Editing a nanobody against a Streptomyces recombinase family protein

The starting design is a nanobody that lays its CDR3 loop and neighbouring framework along an exposed strand of the target, a Streptomyces recombinase family protein, or possibly one domain of it. All structures and outcomes here are computed, not measured, so the predicted effects on binding may be mistaken.

Target sequence: MLYACHELGDPVATLRLLRTRALDRGWVVHAELYDLCPLAARSTQRPQWQLVMKLLTQGDAQAVLVLKEAQIELERRHQLEVRRRLEVVGATAHFLLEPRRSRREVLRRGGG

Starting nanobody: QVQLVESGGGLVQAGGSLRLSCAASGITVSDYTMAWYRQDPGKQRALVARISTSGVIEYDDSVKGRFTISRDNAKNTVHLQMNSLKPEDTAVYYCNAQSQKRSAIYWGQGTQVTVSS

Predicted complex (target, then binder):
Amino acid sequence: MLYACHELGDPVATLRLLRTRALDRGWVVHAELYDLCPLAARSTQRPQWQLVMKLLTQGDAQAVLVLKEAQIELERRHQLEVRRRLEVVGATAHFLLEPRRSRREVLRRGGG
Amino acid sequence: QVQLVESGGGLVQAGGSLRLSCAASGITVSDYTMAWYRQDPGKQRALVARISTSGVIEYDDSVKGRFTISRDNAKNTVHLQMNSLKPEDTAVYYCNAQSQKRSAIYWGQGTQVTVSS
Repeated sequence: MLYACHELGDPVATLRLLRTRALDRGWVVHAELYDLCPLAARSTQRPQWQLVMKLLTQGDAQAVLVLKEAQIELERRHQLEVRRRLEVVGATAHFLLEPRRSRREVLRRGGG
Repeated sequence: QVQLVESGGGLVQAGGSLRLSCAASGITVSDYTMAWYRQDPGKQRALVARISTSGVIEYDDSVKGRFTISRDNAKNTVHLQMNSLKPEDTAVYYCNAQSQKRSAIYWGQGTQVTVSS
């Protein structure tokens, strides 16, 4: 399934991009949900994110694709809590624009 | 809980007809803008026909006069009557339900339509 959060603008455009990328990964896209609220709003207070969690818990979907982790929660501690909750129900979140370290960052750290 | 199940796809010769059906559960089709989309490999899904909650109907220019969308509220189904089919109509067709009020978009699994020359 797909999820987006926008205070202003067009969540349909974001969902279209996510849909294209999900289909490229071989996903069957069942549902696309969005909240029209500030990113600072806690995920526990977002009606459509609560529906995402309900659908994942019930097994109606196995994974959710989101643009980036900040679309769900801004603070790292809250992002980790969401990841833990997803693990408990056996679901995964995937991020199109993952906040992964760059190749230069990885080489510096590993260079290590 | 929401399911959209397409049926009625298949292989047909050019000039023939097919009737696609979309059976909905977990939603009431009269509360959603219902639509049919088509998917070509490597492309975004493209709108074919749409019927709003108020009954306003829109068609892609390429299917006007050949395809008819309808909604059966008693059976909670949506149909696409496809007449005068052409090889270029070959695609996977998806049922779609969208509600801005509910901030949700639902998709069916798709049904293959193949039109042979």

Numbering is sequential along each chain, not by an antibody scheme. The binder's Ser103, Ile105 and Trp107 pair backbone to backbone with the target's Tyr34, Glu32 and His30, while its Gln44 and Arg45 rest on a target helix at Arg16 and Leu23. The starting design is the first running best. Below, edited residues belong to the binder and the residues they touch to the target.

1. Problem: In CDR3, Ile105 lies against target Glu32 and pairs with its backbone. What does p.Ile105Thr do? Solution: The candidate ranks far worse than the running best, and no reliable pose emerges. Threonine keeps the branched shape that suits a strand, so the likely loss is hydrophobic bulk.

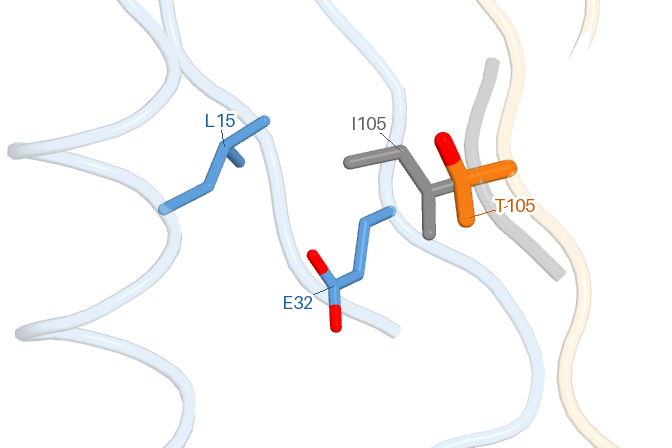
The p.Ile105Thr edit near Leu15 and Glu32, with the old side chain gray, the new one orange and target residues blue. Throughout, dashed lines are the polar contacts of just the one model drawn; some don't hold up in repeat predictions, and the text doesn't count them.

2. Problem: Next along CDR3, Tyr106 rests on target Ala31. How does p.Tyr106Gly fare? Solution: A much weaker binder is expected, and its placement is uncertain. Glycine removes the ring and loosens the backbone, either of which could unsettle the strand pairing.

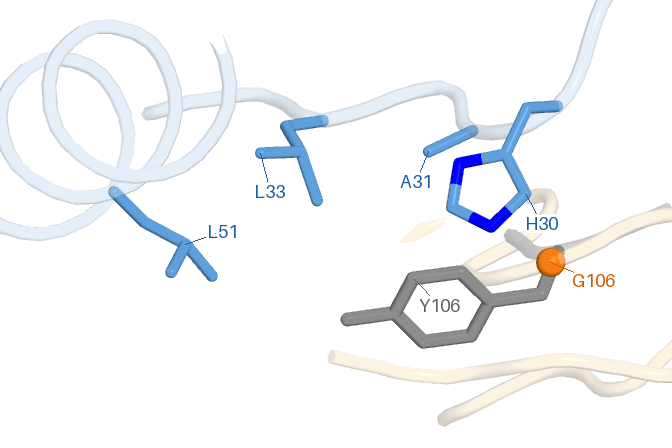
The p.Tyr106Gly edit, overlaid on the earlier pose, near His30, Ala31, Leu33 and Leu51.

3. Problem: Ser103 in CDR3 touches and hydrogen-bonds to target Tyr34 and Gln48, while Tyr106 covers Ala31. What comes of p.Ser103Glu/p.Tyr106Asn? Solution: The pair ranks far worse and has no dependable pose. A new negative charge near the target's Asp35 or the missing ring could be responsible, but the effects cannot be separated.

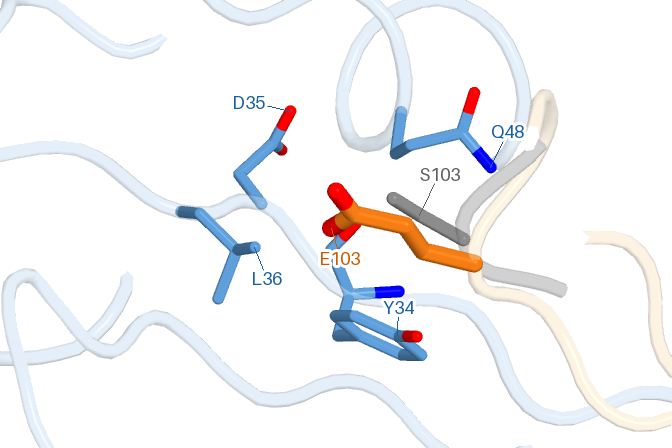
The p.Ser103Glu edit, overlaid on the earlier pose, near Tyr34, Asp35, Leu36 and Gln48.

4. Problem: Gln100 in CDR3 only grazes target Tyr34. What follows from p.Gln100Tyr? Solution: This candidate ranks worse. The new ring reaches target Leu36, so added hydrophobic contact is evidently not enough here; the contacts do not reveal what it costs.

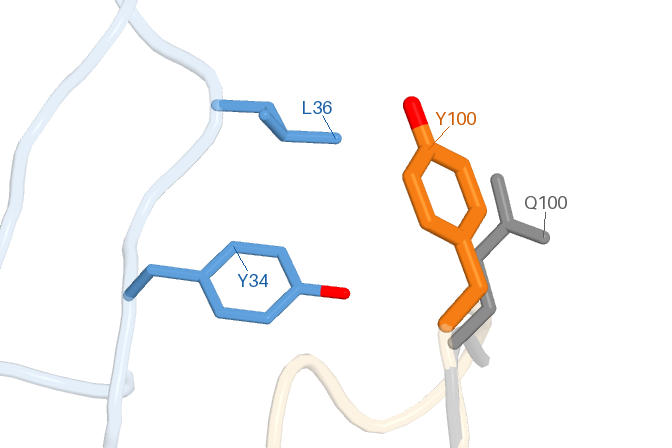
The p.Gln100Tyr edit near Tyr34 and Leu36.

5. Problem: Early in CDR3, Gln98 brushes target Val12. What is the effect of p.Gln98Val? Solution: Predicted binding is far weaker, with no settled pose. So faint a contact hardly explains this, though the loop may need a polar residue here to hold its shape.

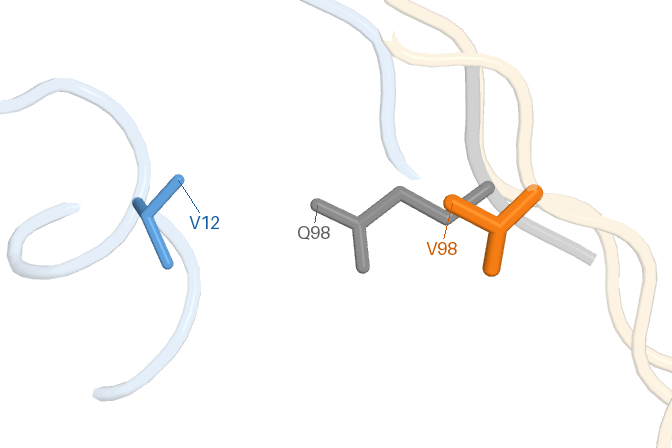
The p.Gln98Val edit near Val12.

6. Problem: Tyr106 sets its ring against target Ala31. How does p.Tyr106Lys compare? Solution: It ranks far below the running best and cannot be placed with confidence. A flexible, charged chain is probably a poor substitute for a flat ring on this nonpolar spot.

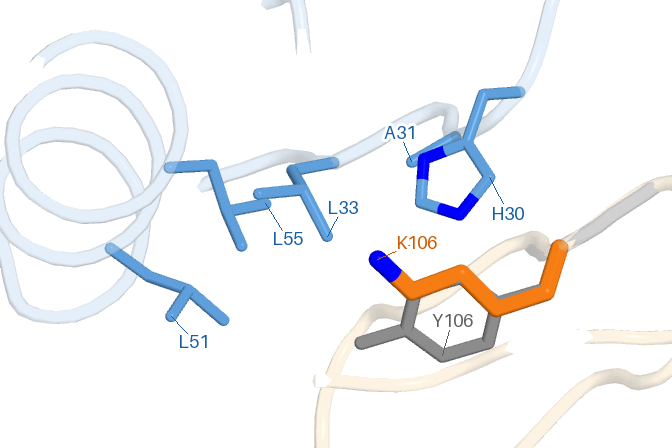
The p.Tyr106Lys edit, overlaid on the earlier pose, near His30, Ala31, Leu33, Leu51 and Leu55.

7. Problem: Ile105 and Tyr106 sit on target Glu32 and Ala31. What happens with p.Ile105Ser/p.Tyr106Ile? Solution: The expected result is a much weaker binder whose position is unresolved. Both side chains shrink in the middle of the paired strand, and either change might suffice.

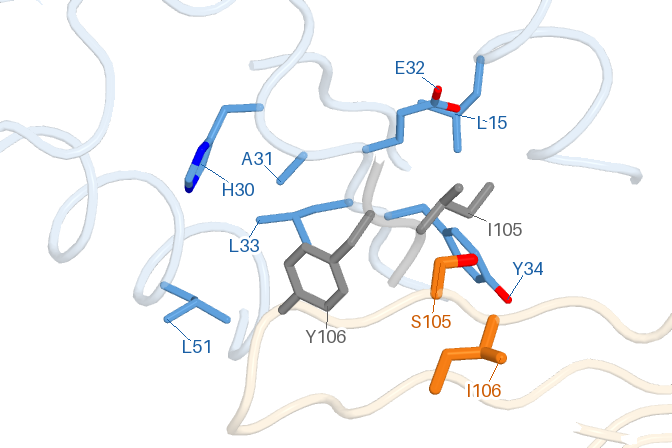
The p.Ile105Ser/p.Tyr106Ile edits near Leu15, Leu51 and the stretch from His30 to Tyr34.

8. Problem: Ile105 meets target Glu32 through both backbone and side chain. Where does p.Ile105Pro rank? Solution: It ranks far worse, without a credible pose. Proline lacks the backbone amide hydrogen and fits strands poorly, so it probably disrupts the pairing as well as the side-chain contact.

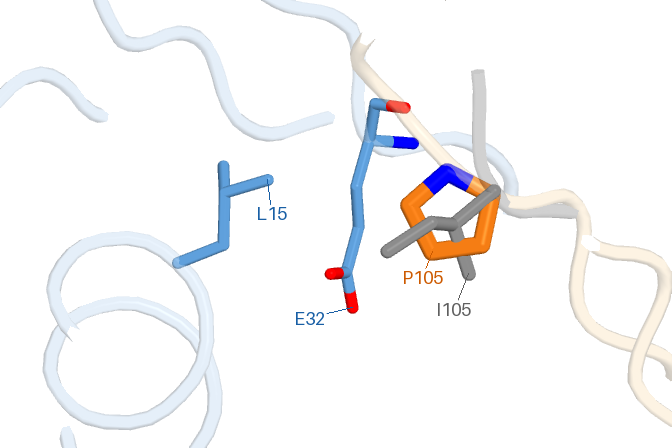
The p.Ile105Pro edit, overlaid on the earlier pose, near Leu15 and Glu32.

9. Problem: Gln100 has just a glancing contact with target Tyr34. What does p.Gln100Arg bring? Solution: The candidate ranks better and becomes the running best. Arginine also merely skims Tyr34, so direct contacts do not explain the gain. Its positive charge may suit the acidic residues on this face of the target.

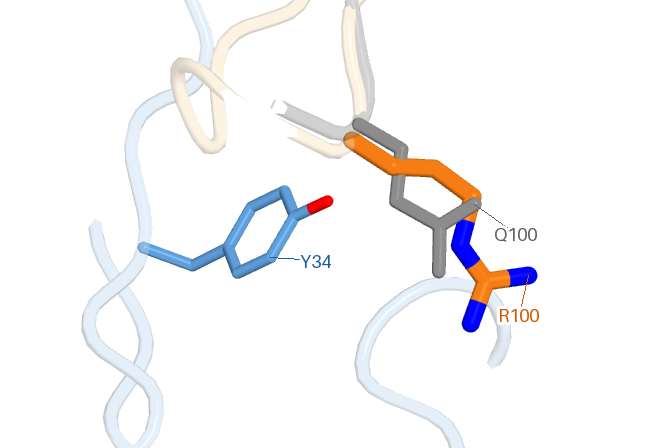
The p.Gln100Arg edit near Tyr34.

10. Problem: Ser103 pairs with target Tyr34 and touches Gln48, and its CDR3 neighbour Ala104 lightly meets Glu32, Leu33, Tyr34 and Gln48. How does p.Ser103Val/p.Ala104Phe do? Solution: Modelled binding is far weaker, and no trustworthy pose remains. Phenylalanine may crowd the space that alanine occupies, but valine could equally be at fault.

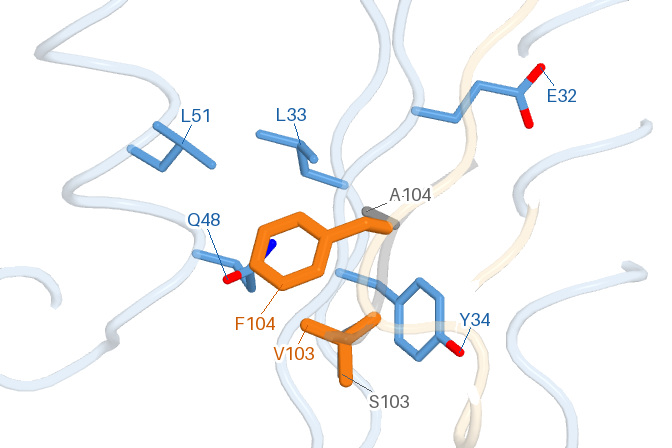
The p.Ser103Val/p.Ala104Phe edits, overlaid on the earlier pose, near Glu32, Leu33, Tyr34, Gln48 and Leu51.

11. Problem: Lys101 in CDR3 has no lasting contact with the target. What does p.Lys101Arg do? Solution: The ranking is essentially unchanged, so lysine stays. Arginine keeps the charge and likewise finds no steady partner, which fits the neutral result.

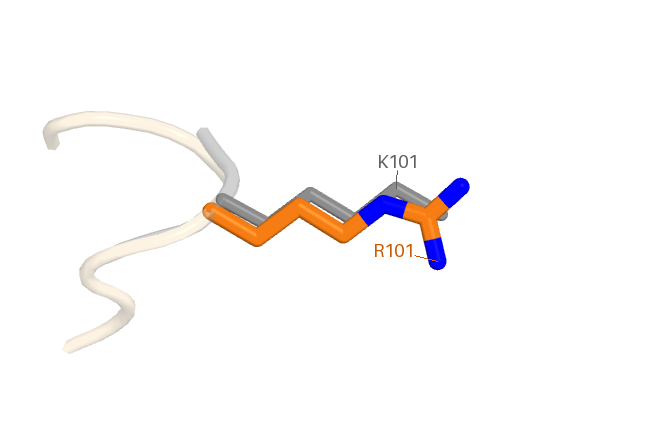
The p.Lys101Arg edit, with no target residue near enough to draw.

12. Problem: Arg102 in CDR3 makes a backbone hydrogen bond to target Gln48. What comes of p.Arg102Tyr? Solution: A stronger binder is expected, and the edit joins Arg100 in the running best. The same bond persists and nothing new appears, so any benefit may come from loop shape or from one less positive charge.

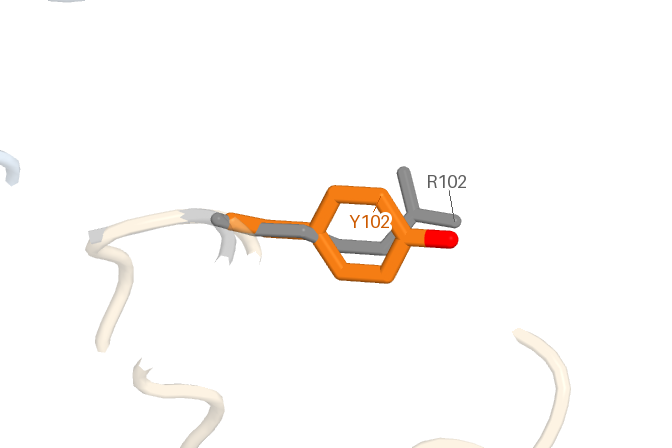
The p.Arg102Tyr edit, with no target residue near enough to draw.

13. Problem: Ser103 lies against target Tyr34 and Gln48, with backbone hydrogen bonds to both. How does p.Ser103Trp fare? Solution: It ranks worse. Tryptophan keeps the Tyr34 pairing and spreads onto target Asp35 and Leu36, but the bond to Gln48 disappears. The rigid double ring may fit awkwardly in this partly polar site.

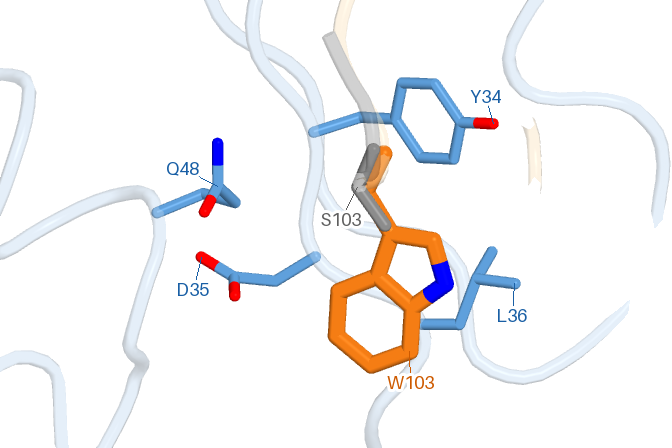
The p.Ser103Trp edit near Tyr34, Asp35, Leu36 and Gln48.

14. Problem: Ile105 offers target Glu32 a backbone partner and a nonpolar surface. What follows from p.Ile105Arg? Solution: The prediction is for a far weaker binder. Arginine retains the pairing, touches target Leu15 and Glu32 and forms a salt bridge with Asp10, but it also approaches the positive Arg19. Repulsion may contribute, though all the replacements here suggest a need for isoleucine's hydrophobic, strand-friendly shape.

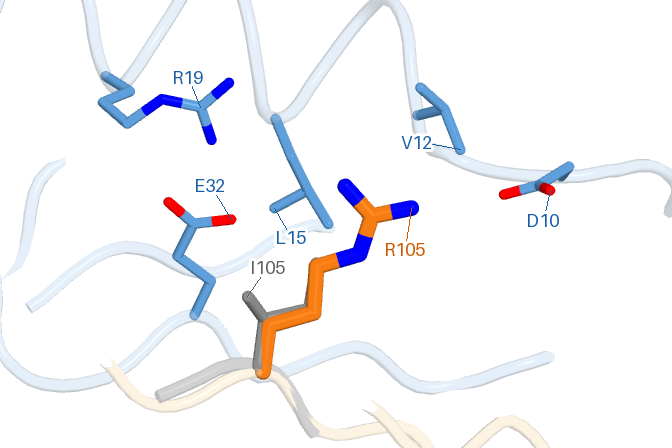
The p.Ile105Arg edit near Asp10, Val12, Leu15, Arg19 and Glu32.

15. Problem: Tyr106 covers target Ala31. What is the effect of p.Tyr106Met? Solution: This candidate ranks far worse. Methionine still touches Ala31, but the binder's Ser103 loses its backbone hydrogen bond to target Gln48. Hydrophobicity alone seems insufficient, and the ring may help hold the loop in place.

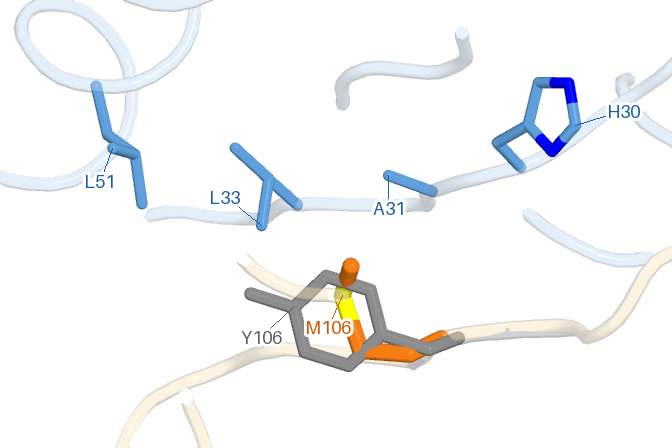
The p.Tyr106Met edit near His30, Ala31, Leu33 and Leu51.

16. Problem: In the running best, Gln98 makes no consistent contact with the target. Where does p.Gln98Asp rank? Solution: It ranks better and is carried forward. Aspartate stays clear of the target too, but the binder's Arg100 gains a salt bridge with target Asp10. The short, polar side chain may organize the loop and help aim that arginine.

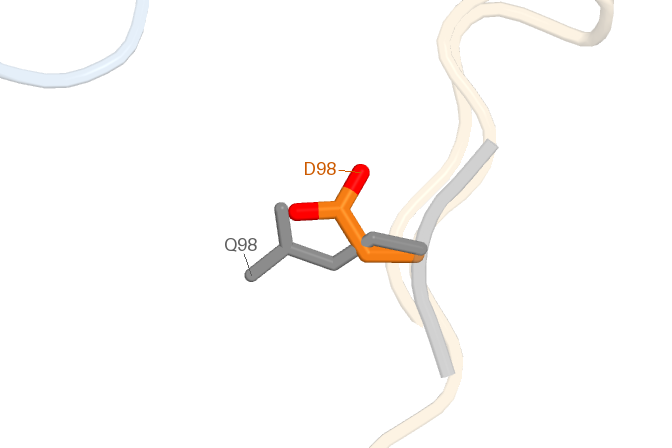
The p.Gln98Asp edit, with no target residue near enough to draw.

17. Problem: Arg100 now forms a salt bridge with target Asp10. What happens with p.Arg100Pro? Solution: Binding is expected to weaken. Proline only brushes target Tyr34, and the lost charge pair is the likely reason, although a stiffer backbone could add to it.

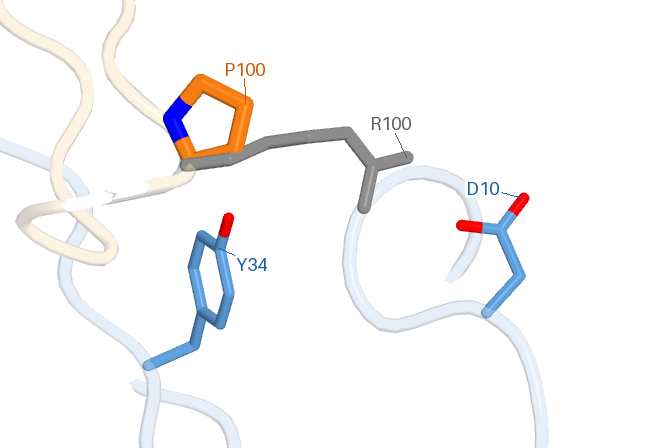
The p.Arg100Pro edit near Asp10 and Tyr34.

18. Problem: Val56 in CDR2 has no steady target contact, while Ser103 touches and hydrogen-bonds to target Tyr34 and Gln48. How does p.Val56Ser/p.Ser103Gln compare? Solution: The pair ranks better, and both edits enter the running best. Ser56 remains off the interface. Gln103 gives up the Gln48 hydrogen bond but keeps the pairing, adds a bond to Tyr34's backbone and lies against Tyr34, Leu36 and Gln48. A flexible amide plausibly suits this mixed surface, though neither edit is tested alone.

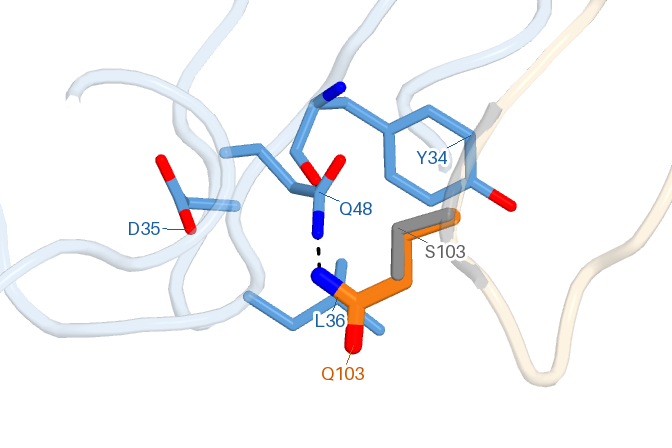
The p.Ser103Gln edit near Tyr34, Asp35, Leu36 and Gln48.

19. Problem: Tyr102 now just grazes target Gln48, and Tyr106 rests on Ala31. What does p.Tyr102Asn/p.Tyr106Arg do? Solution: The candidate ranks worse. Asn102 makes a backbone hydrogen bond to Gln48 and Arg106 still touches Ala31, so the contacts give no clear cause. Losing either aromatic ring could account for it.

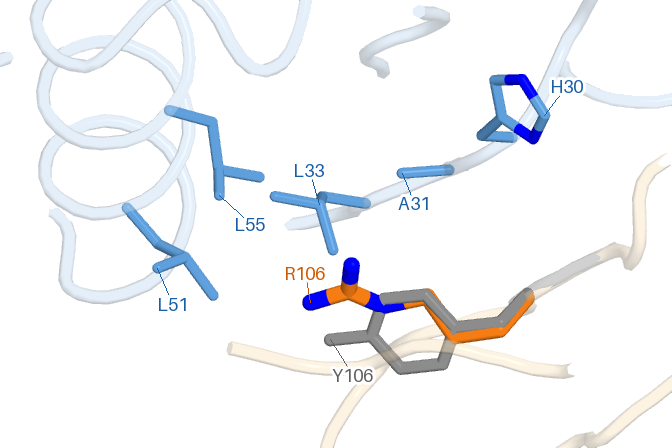
The p.Tyr106Arg edit near His30, Ala31, Leu33, Leu51 and Leu55.

The overall best is candidate 18, carrying p.Val56Ser/p.Gln98Asp/p.Gln100Arg/p.Arg102Tyr/p.Ser103Gln. It ranks far better than the start, and its interface is predicted with confidence.

Final nanobody: QVQLVESGGGLVQAGGSLRLSCAASGITVSDYTMAWYRQDPGKQRALVARISTSGSIEYDDSVKGRFTISRDNAKNTVHLQMNSLKPEDTAVYYCNADSRKYQAIYWGQGTQVTVSS

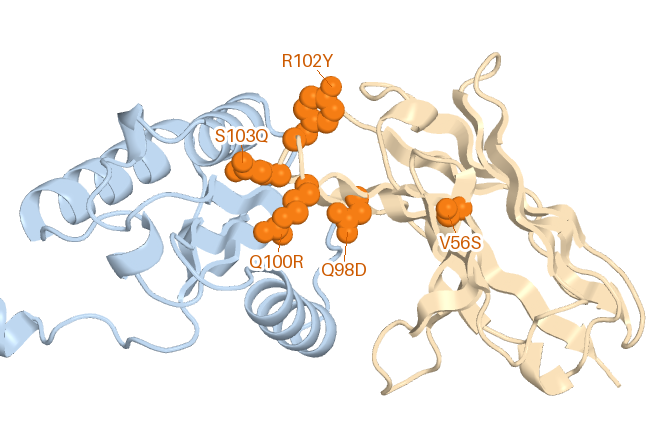
The whole final complex, with the target pale blue, the binder pale orange and side chains that differ from the start as orange spheres.

Above all, the predictions favor a binder that pairs with the target strand from His30 to Tyr34. Binder positions 103, 105, 106 and 107 carry this interface. Position 103 does best with a flexible, neutral glutamine that bonds to Tyr34's backbone, though that evidence comes from a paired edit. Isoleucine is preferred at 105 against Glu32, and tyrosine at 106 over Ala31. The binder's Trp107, never varied, lies on target Arg19, Val29 and Glu32 and hydrogen-bonds to His30 and Glu32. At the edges, framework Val2 and Gln44 hydrogen-bond to target His30 and Thr20.

Elsewhere in CDR3, the predictions favor aspartate at 98, arginine at 100 and tyrosine at 102, perhaps through loop shape and charge, since Arg100's salt bridge with target Asp10 is not among the final design's main contacts. They argue against small, polar, charged or proline replacements at 105, losing the ring at 106, valine at 98, tyrosine or proline at 100, tryptophan at 103 and, less certainly, bulk at 104. Extra contacts alone do not earn a better ranking against this target.